Researcher: The target is a MerR family transcriptional regulator from Nocardia, possibly a single domain of it: MDDDMLFTIGALAERTGLTVKTIRFYSDKGIVPPTAHSPTGYRLYDADAAARLELVRTLRELGIGLSTVARCWRTRPL

The starting nanobody is: QVQLQESGGGLVQPGGSLRLSCAASGFILRTFSMRWYRQAPGEEREFVAFISRKGGRTNYADSVKGRFTISRDNGKNTLYLQMNSLKPEDTAVYFCVAIFTVDDRSWGQGTQVTVSS

Predicted structure:
């Protein structure tokens, strides 16, 4: 995977098997925020965002609450 | 509206140097990866150089390594290609390309570089 490439929500859904609705929800909650916006304004995500989405899915399957996941992602290491 | 406008092409002798510029409008250049491609008459477009979204990684076609340098000035929203030690085989139209996604990219109109004695 080209780690410099950006993906639309649709492309991300195809990669991960998640629905567009689920990805948009995680984006709106700040759990997997968009990396950039296209010139026409739609959301774009990089490889790190895709990896976070996969991890969020795995944590949720293990029963970890979404508020707990959100707190982990919003804390940036120094 | 996205626009990429190349300039700086021209006629130069073998061994000479040129600096190409690509002015971007309608988007912030540093948020996207950028590439230079070239196309010689009767040939397909060929990758020349790449610069990552944040500028930490560059990549070059083997044929230009050590001679060409891709860079950008984020304050001027402009991409550059410094071309040194030019050879006749570098003769081509050079295109600036912005990569938004794998399926969404924008091309400039190109600038002619001719290397001839």
């Amino acid at each position: 995977m080209d780690d410099d490439m950006l993906f639309t929500i649709g492309a991300l859904a195809e990669r991960t098997g998640l629905t567009v609705k689920t990805i948009r929800f995680y984006s709106d909650k700040g759990i997997v925020p968009p990396t950039a916006h296209s010139p026409t304004g739609y959301r774009l995500y990089d490889a790190d965002a895709a990896a976070r989405l996969e991890l969020v899915r795995t944590l949720r399957e293990l029963g970890i609450g979404l508020s707990t996941v959100a707190r982990c992602w919003r804390t940036r290491p120094l | 509206q996205v626009q990429l406008q190349e300039s700086g092409g021209g006629l130069v002798q073998p061994g000479g140097s040129l600096r190409l510029s690509c002015a971007a409008s309608g988007f912030i250049l540093r948020t996207f990866s950028m590439r230079w491609y070239r196309q010689a008459p009767g040939e397909e477009r060929e990758f020349v150089a790449f610069i990552s979204r944040k500028g930490g990684r560059t990549n070059y076609a083997d044929s230009v390594k050590g001679r060409f340098t891709i860079s950008r000035d984020n304050g001027k929203n402009t991409l550059y290609l410094q071309m040194n030690s030019l050879k006749p085989e570098d003769t081509a139209v050079y295109f600036c390309v912005a990569i938004f996604t794998v399926d969404d990219r924008s091309w400039g109109q190109g600038t002619q570089v001719t290397v001839s004695s």

Where do they meet?

Modeller: At a patch of target loops and strands, with acidic D3, D4 and D46 alongside M5, L6, A36, P39, Y42 and L44, which offer nonpolar surface. Numbering is sequential along each chain, not by an antibody scheme. All structures and binding changes here are computed, not measured. Each variant is compared with the baseline, the best design so far.

Researcher: Binder D104, in CDR3, hydrogen-bonds to target Y42. How would you categorise D104T?

Modeller: Affinity-reducing, by prediction. No reliable pose emerges, but threonine may be unable to reproduce the carboxylate's bond to the tyrosine.

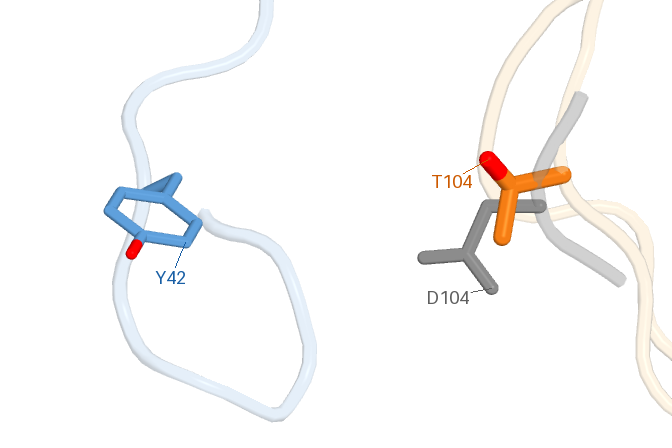
D104T beside target Y42, with the old side chain gray, the new one orange and target residues blue. Each close-up shows one of several predicted models, with close polar atoms joined by dashes; a bond that most other predictions lack is treated as absent in the text.

Researcher: Binder R53, in CDR2, forms salt bridges with target D4 and D46, hydrogen-bonds to D4 and rests against L6. Does R53I lose affinity?

Modeller: Yes, the predicted loss is large. The binder's placement becomes uncertain, probably because isoleucine lacks the charge and side-chain hydrogen-bond donors that suit this acidic patch.

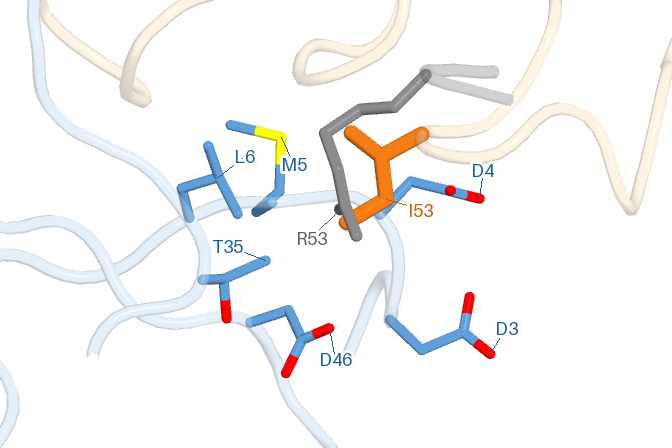
R53I with target D3, D4, L6 and D46.

Researcher: Binder S33, in CDR1, grazes target D4. Would S33G compromise the hold?

Modeller: Unlikely; the predicted hold stays about the same. Glycine also grazes D4, suggesting the hydroxyl adds little. The starting design remains the baseline.

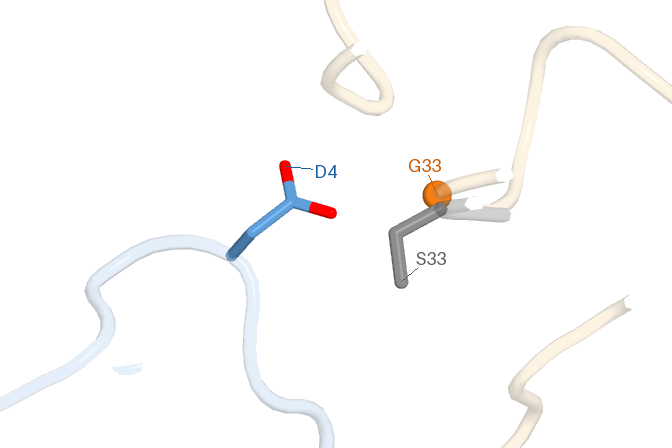
S33G beside target D4.

Researcher: Binder T31 in CDR1 brushes target L6, R53 engages the acidic patch, and F100 in CDR3 lies against target P39. Categorise T31K+R53S+F100L.

Modeller: Strongly affinity-reducing in the prediction, with no dependable pose. Losing the arginine is a plausible cause, though the substitutions are not separated here.

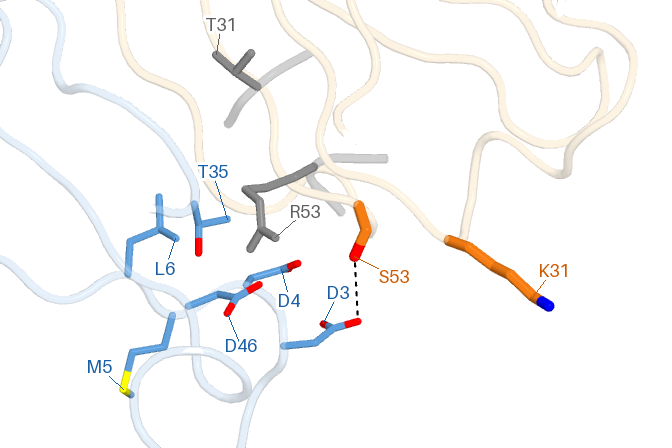
R53S and T31K with target D4, L6 and D46.

Researcher: Binder V102, in CDR3, sits against target M5. Does V102A lose affinity?

Modeller: No, it gains predicted affinity and becomes the baseline. Alanine only skims target L6, so added contact is no explanation. A small, unbranched residue may let the loop settle more comfortably.

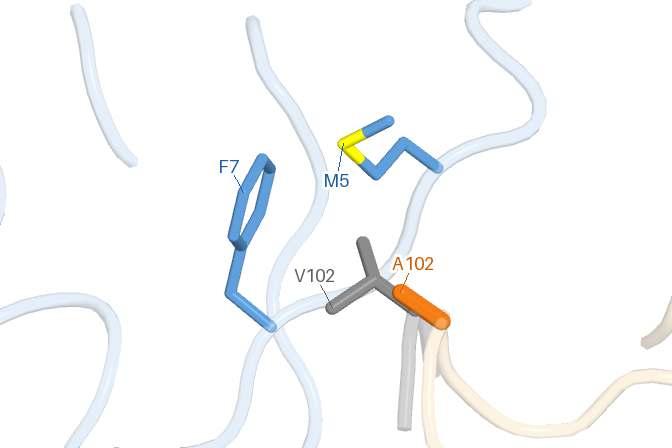
V102A with target M5 and F7.

Researcher: Binder T31 now has no lasting contact, S33 grazes target D4, and F100 meets target P39. Would T31S+S33Y+F100G compromise the hold?

Modeller: Yes, severely, the prediction suggests. No trustworthy pose remains. Tyrosine might crowd target D4, while glycine removes a ring and may loosen CDR3.

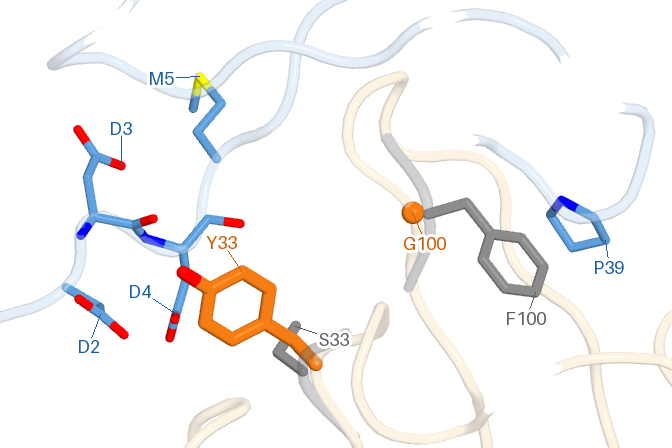
S33Y and F100G laid onto the earlier design's pose, with target D4, M5 and P39.

Researcher: How would you categorise T31D alone, at that unengaged binder position?

Modeller: Affinity-neutral, as predicted. Aspartate reaches target A36, but that contact seems to add little, and the baseline keeps threonine.

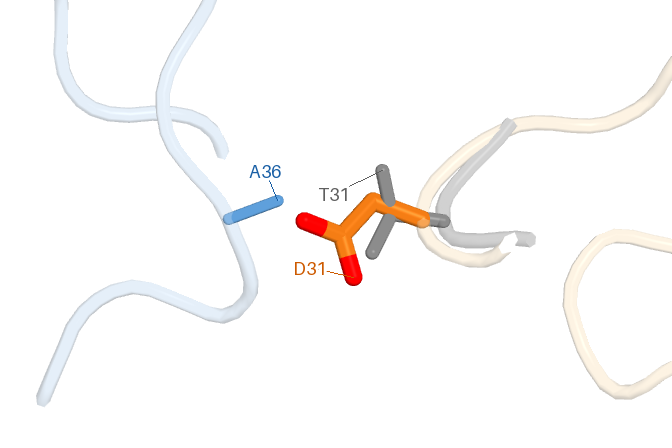
T31D beside target A36.

Researcher: Binder G26, in CDR1, lightly contacts target P39. Does G26L lose affinity?

Modeller: Yes, predicted affinity falls, and the pose is uncertain. Leucine may be too bulky, or the loop may need glycine's backbone freedom.

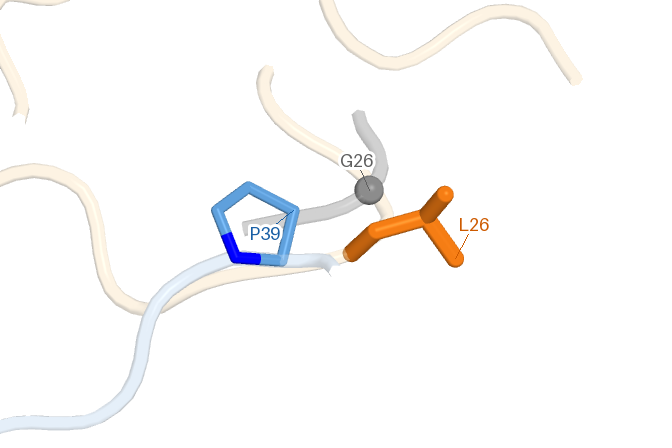
G26L beside target P39.

Researcher: Binder I28 and T31 in CDR1 and G55 in CDR2 all lack persistent target contacts. Would I28T+T31D+G55D compromise the hold?

Modeller: Unlikely; the predicted hold tightens, and all three join the baseline. Of these, only D31 reaches the target, brushing L6. Elsewhere, binder S52 gains a hydrogen bond to target D4 and binder K54 a salt bridge with target D3, while binder R53 loses its backbone's bond to D4. CDR2 may have resettled, but no single substitution can take the credit.

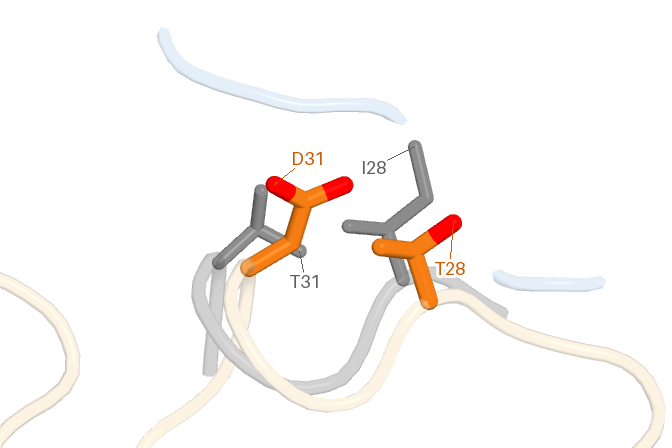
T31D and I28T, with no target residue close enough to draw.

Researcher: Binder A102 skims target M5 and L6. Categorise A102T.

Modeller: Affinity-reducing, according to the prediction. Threonine keeps those light contacts, and binder F32 gains one with target A36, so contacts don't explain the decline. Threonine branches near the backbone, like valine, and that shape may fit poorly here.

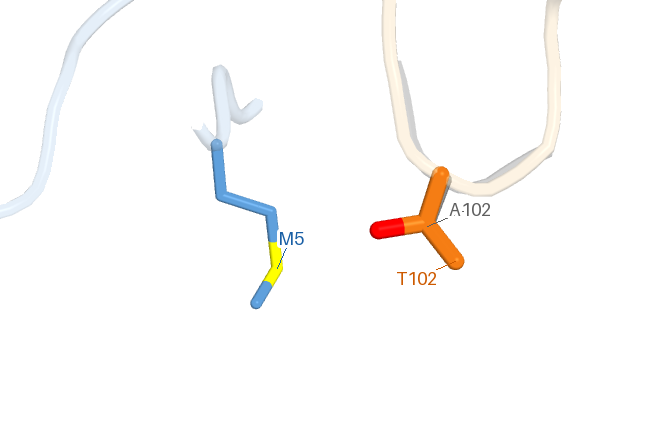
A102T beside target M5.

Researcher: Binder S33 grazes target D4, and F50 in CDR2 leans on it. Binder R53 bonds to the backbone of target D3 and D4, touches L6 and pairs with D46. Does S33D+F50L+R53V lose affinity?

Modeller: Yes, a large loss is predicted, without a credible pose. Removing a positive charge and adding a negative one near target acids probably hurts, and losing the ring may contribute.

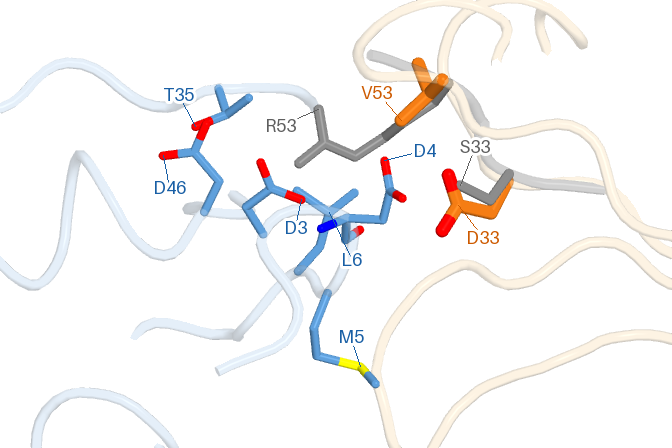
R53V and S33D laid onto the earlier design's pose, with target D3, D4 and D46.

Researcher: Binder F27 in CDR1 rests on target P39. In CDR2, S52 hydrogen-bonds to target D4, and R57 forms salt bridges with target D3 and D4. Would F27Y+S52V+R57H compromise the hold?

Modeller: Yes, the predicted hold is far weaker and the placement unclear. Valine has no hydroxyl and histidine is mostly uncharged, so the grip on the aspartates plausibly suffers.

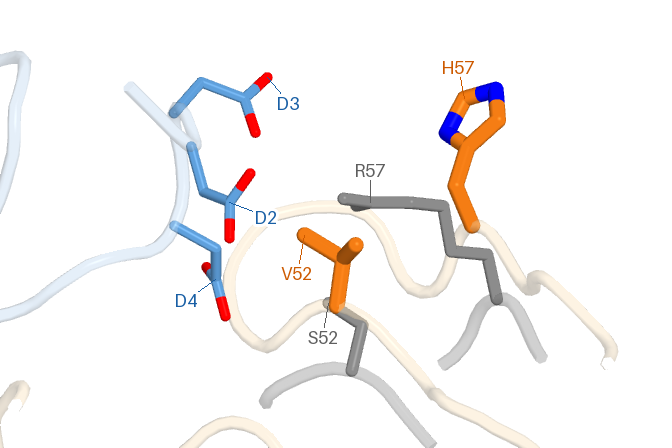
R57H and S52V with target D2, D3 and D4.

Researcher: Binder L29, in CDR1, makes no consistent target contact. Categorise L29F.

Modeller: Affinity-enhancing in the prediction, so it enters the baseline. Phenylalanine has no lasting target contact either, but binder D31 now settles against target A36. The ring may help indirectly by shaping CDR1.

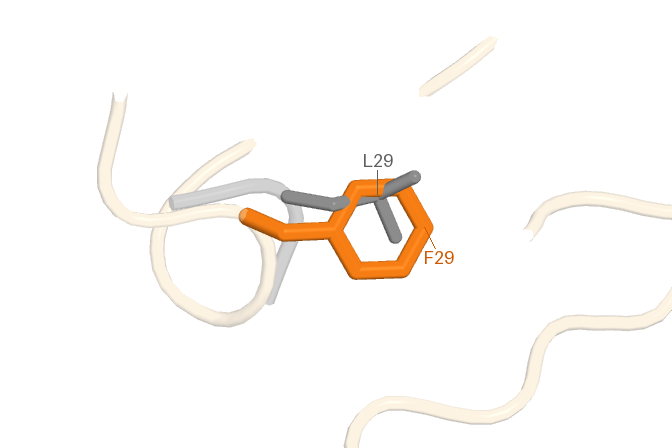
L29F, with no target residue near enough to draw.

Researcher: Binder F50 leans on target D4. Does F50W lose affinity?

Modeller: No, predicted affinity is roughly preserved. Tryptophan meets the same residue, suggesting either ring serves. The baseline keeps phenylalanine.

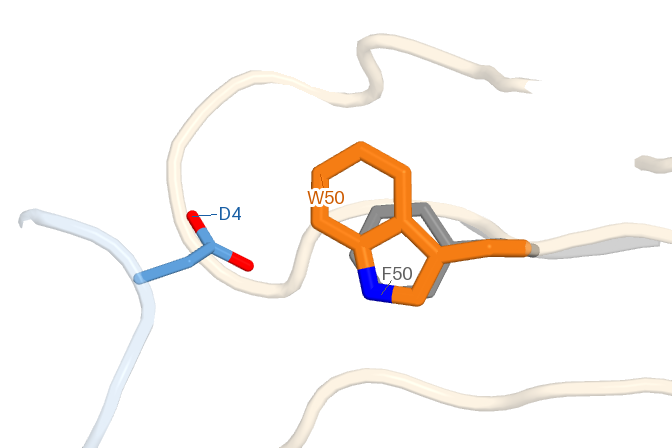
F50W beside target D4.

Researcher: Binder T101, in CDR3, presses against target L6. Would T101A compromise the hold?

Modeller: Yes, a weaker hold is expected. Alanine only brushes target M5, L6, T8 and L44, and these glancing contacts apparently cannot replace a snug fit against L6.

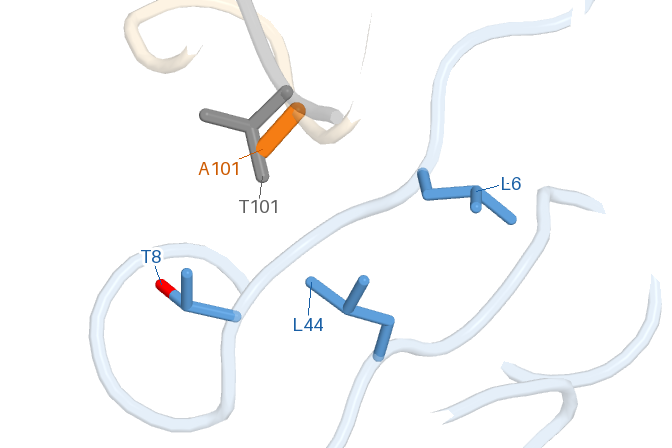
T101A with target L6, T8 and L44.

Researcher: Binder D31 meets target A36, S52 bonds to target D4, and R53 holds the backbone of target D3 and D4 while touching L6. Categorise D31Y+S52M+R53N.

Modeller: Strongly affinity-reducing, as computed. Tyrosine still meets A36 and methionine lies against D3 and D4, but asparagine has no stable contact. Binder S33 gains packing with target D4, and binder R35 and K54 gain salt bridges with target D4 and D46, respectively. These seemingly cannot make up for the lost hydrogen bonds.

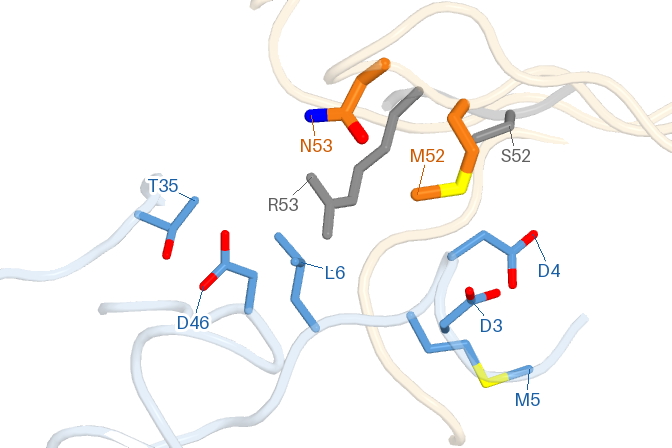
R53N and S52M with target D3, D4, L6 and D46.

Researcher: Binder K54 in CDR2 pairs with target D3, F100 meets target P39, and D104 bonds to target Y42. Does K54Y+F100L+D104R lose affinity?

Modeller: Yes, predicted affinity drops sharply, and no clear pose emerges. Disturbing polar contacts in CDR2 and CDR3 together may be responsible.

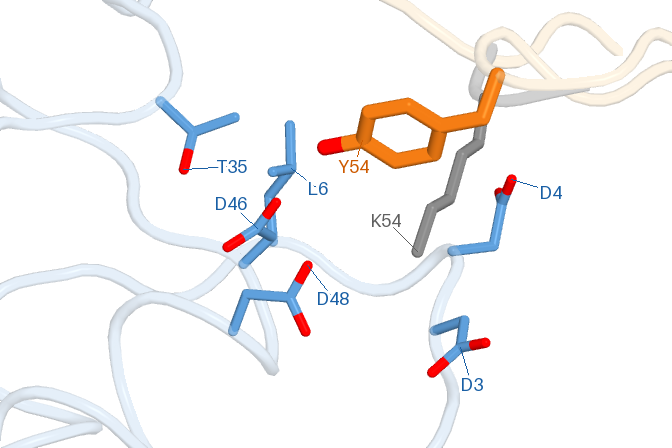
K54Y laid onto the earlier design's pose, with target D3, D4, D46 and D48.

Researcher: Binder F32 in CDR1 nestles against target L6 and L44, S52 bonds to target D4, and F100 meets target P39. Would F32V+S52R+F100D compromise the hold?

Modeller: Yes, greatly, by prediction, leaving the pose unresolved. Removing both rings probably sacrifices nonpolar packing, and arginine may not fit in serine's space.

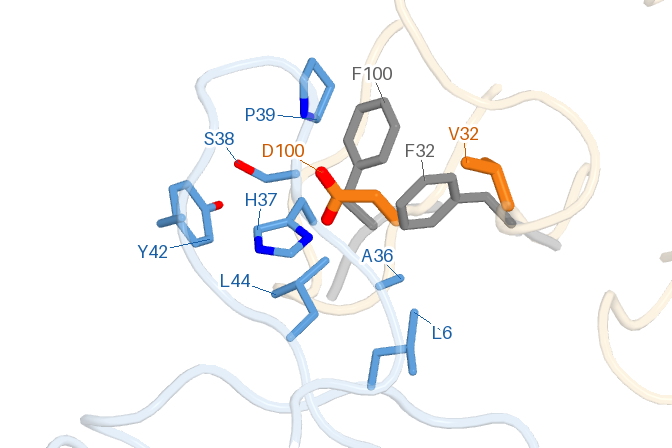
F32V and F100D laid onto the earlier design's pose, with target L6, P39 and L44.

Researcher: Categorise F100L alone, replacing the binder ring that lies against target P39.

Modeller: Affinity-reducing in the prediction. Leucine still contacts P39, and binder R53 picks up a salt bridge with target D46. The likely difference is that a flat aromatic face suits proline better than a branched chain does.

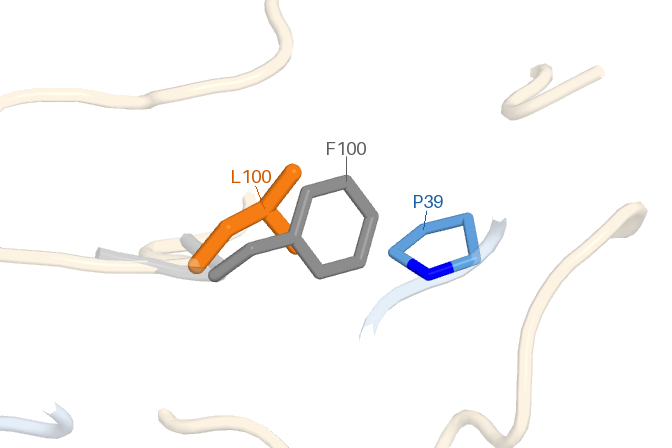
F100L beside target P39.

Researcher: Which design is best overall?

Modeller: The one carrying I28T+L29F+T31D+G55D+V102A: QVQLQESGGGLVQPGGSLRLSCAASGFTFRDFSMRWYRQAPGEEREFVAFISRKDGRTNYADSVKGRFTISRDNGKNTLYLQMNSLKPEDTAVYFCVAIFTADDRSWGQGTQVTVSS

Its predicted binding is far better than the starting design's, with moderate confidence in the modelled interface.

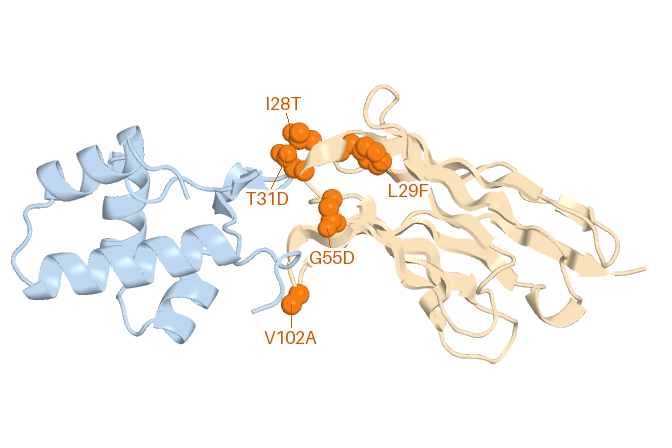
The final complex, target pale blue and binder pale orange, with side chains that differ from the start as orange spheres.

Researcher: What does this target want from a binder?

Modeller: The predictions favor hydrogen-bond donors and positive charge facing target D3 and D4. Binder R53 has the clearest support, since every variant replacing it fares far worse. Binder S52 and K54 also engage those acids, but are only changed in combinations.

Elsewhere they favor aromatic F100 against target P39, T101 against target L6, and the D104 carboxylate for target Y42. Binder F27 and F32 supply further aromatic packing, though their separate contributions are untested, and binder position 50 accepts phenylalanine or tryptophan.

They also favor small alanine at binder position 102, phenylalanine at 29, and I28T+T31D+G55D as a group, so positions with little direct contact deserve attention. They argue against leucine at binder position 26, valine or threonine at 102, and giving up the arginine at 53 or the ring at 100, even when new contacts appear elsewhere.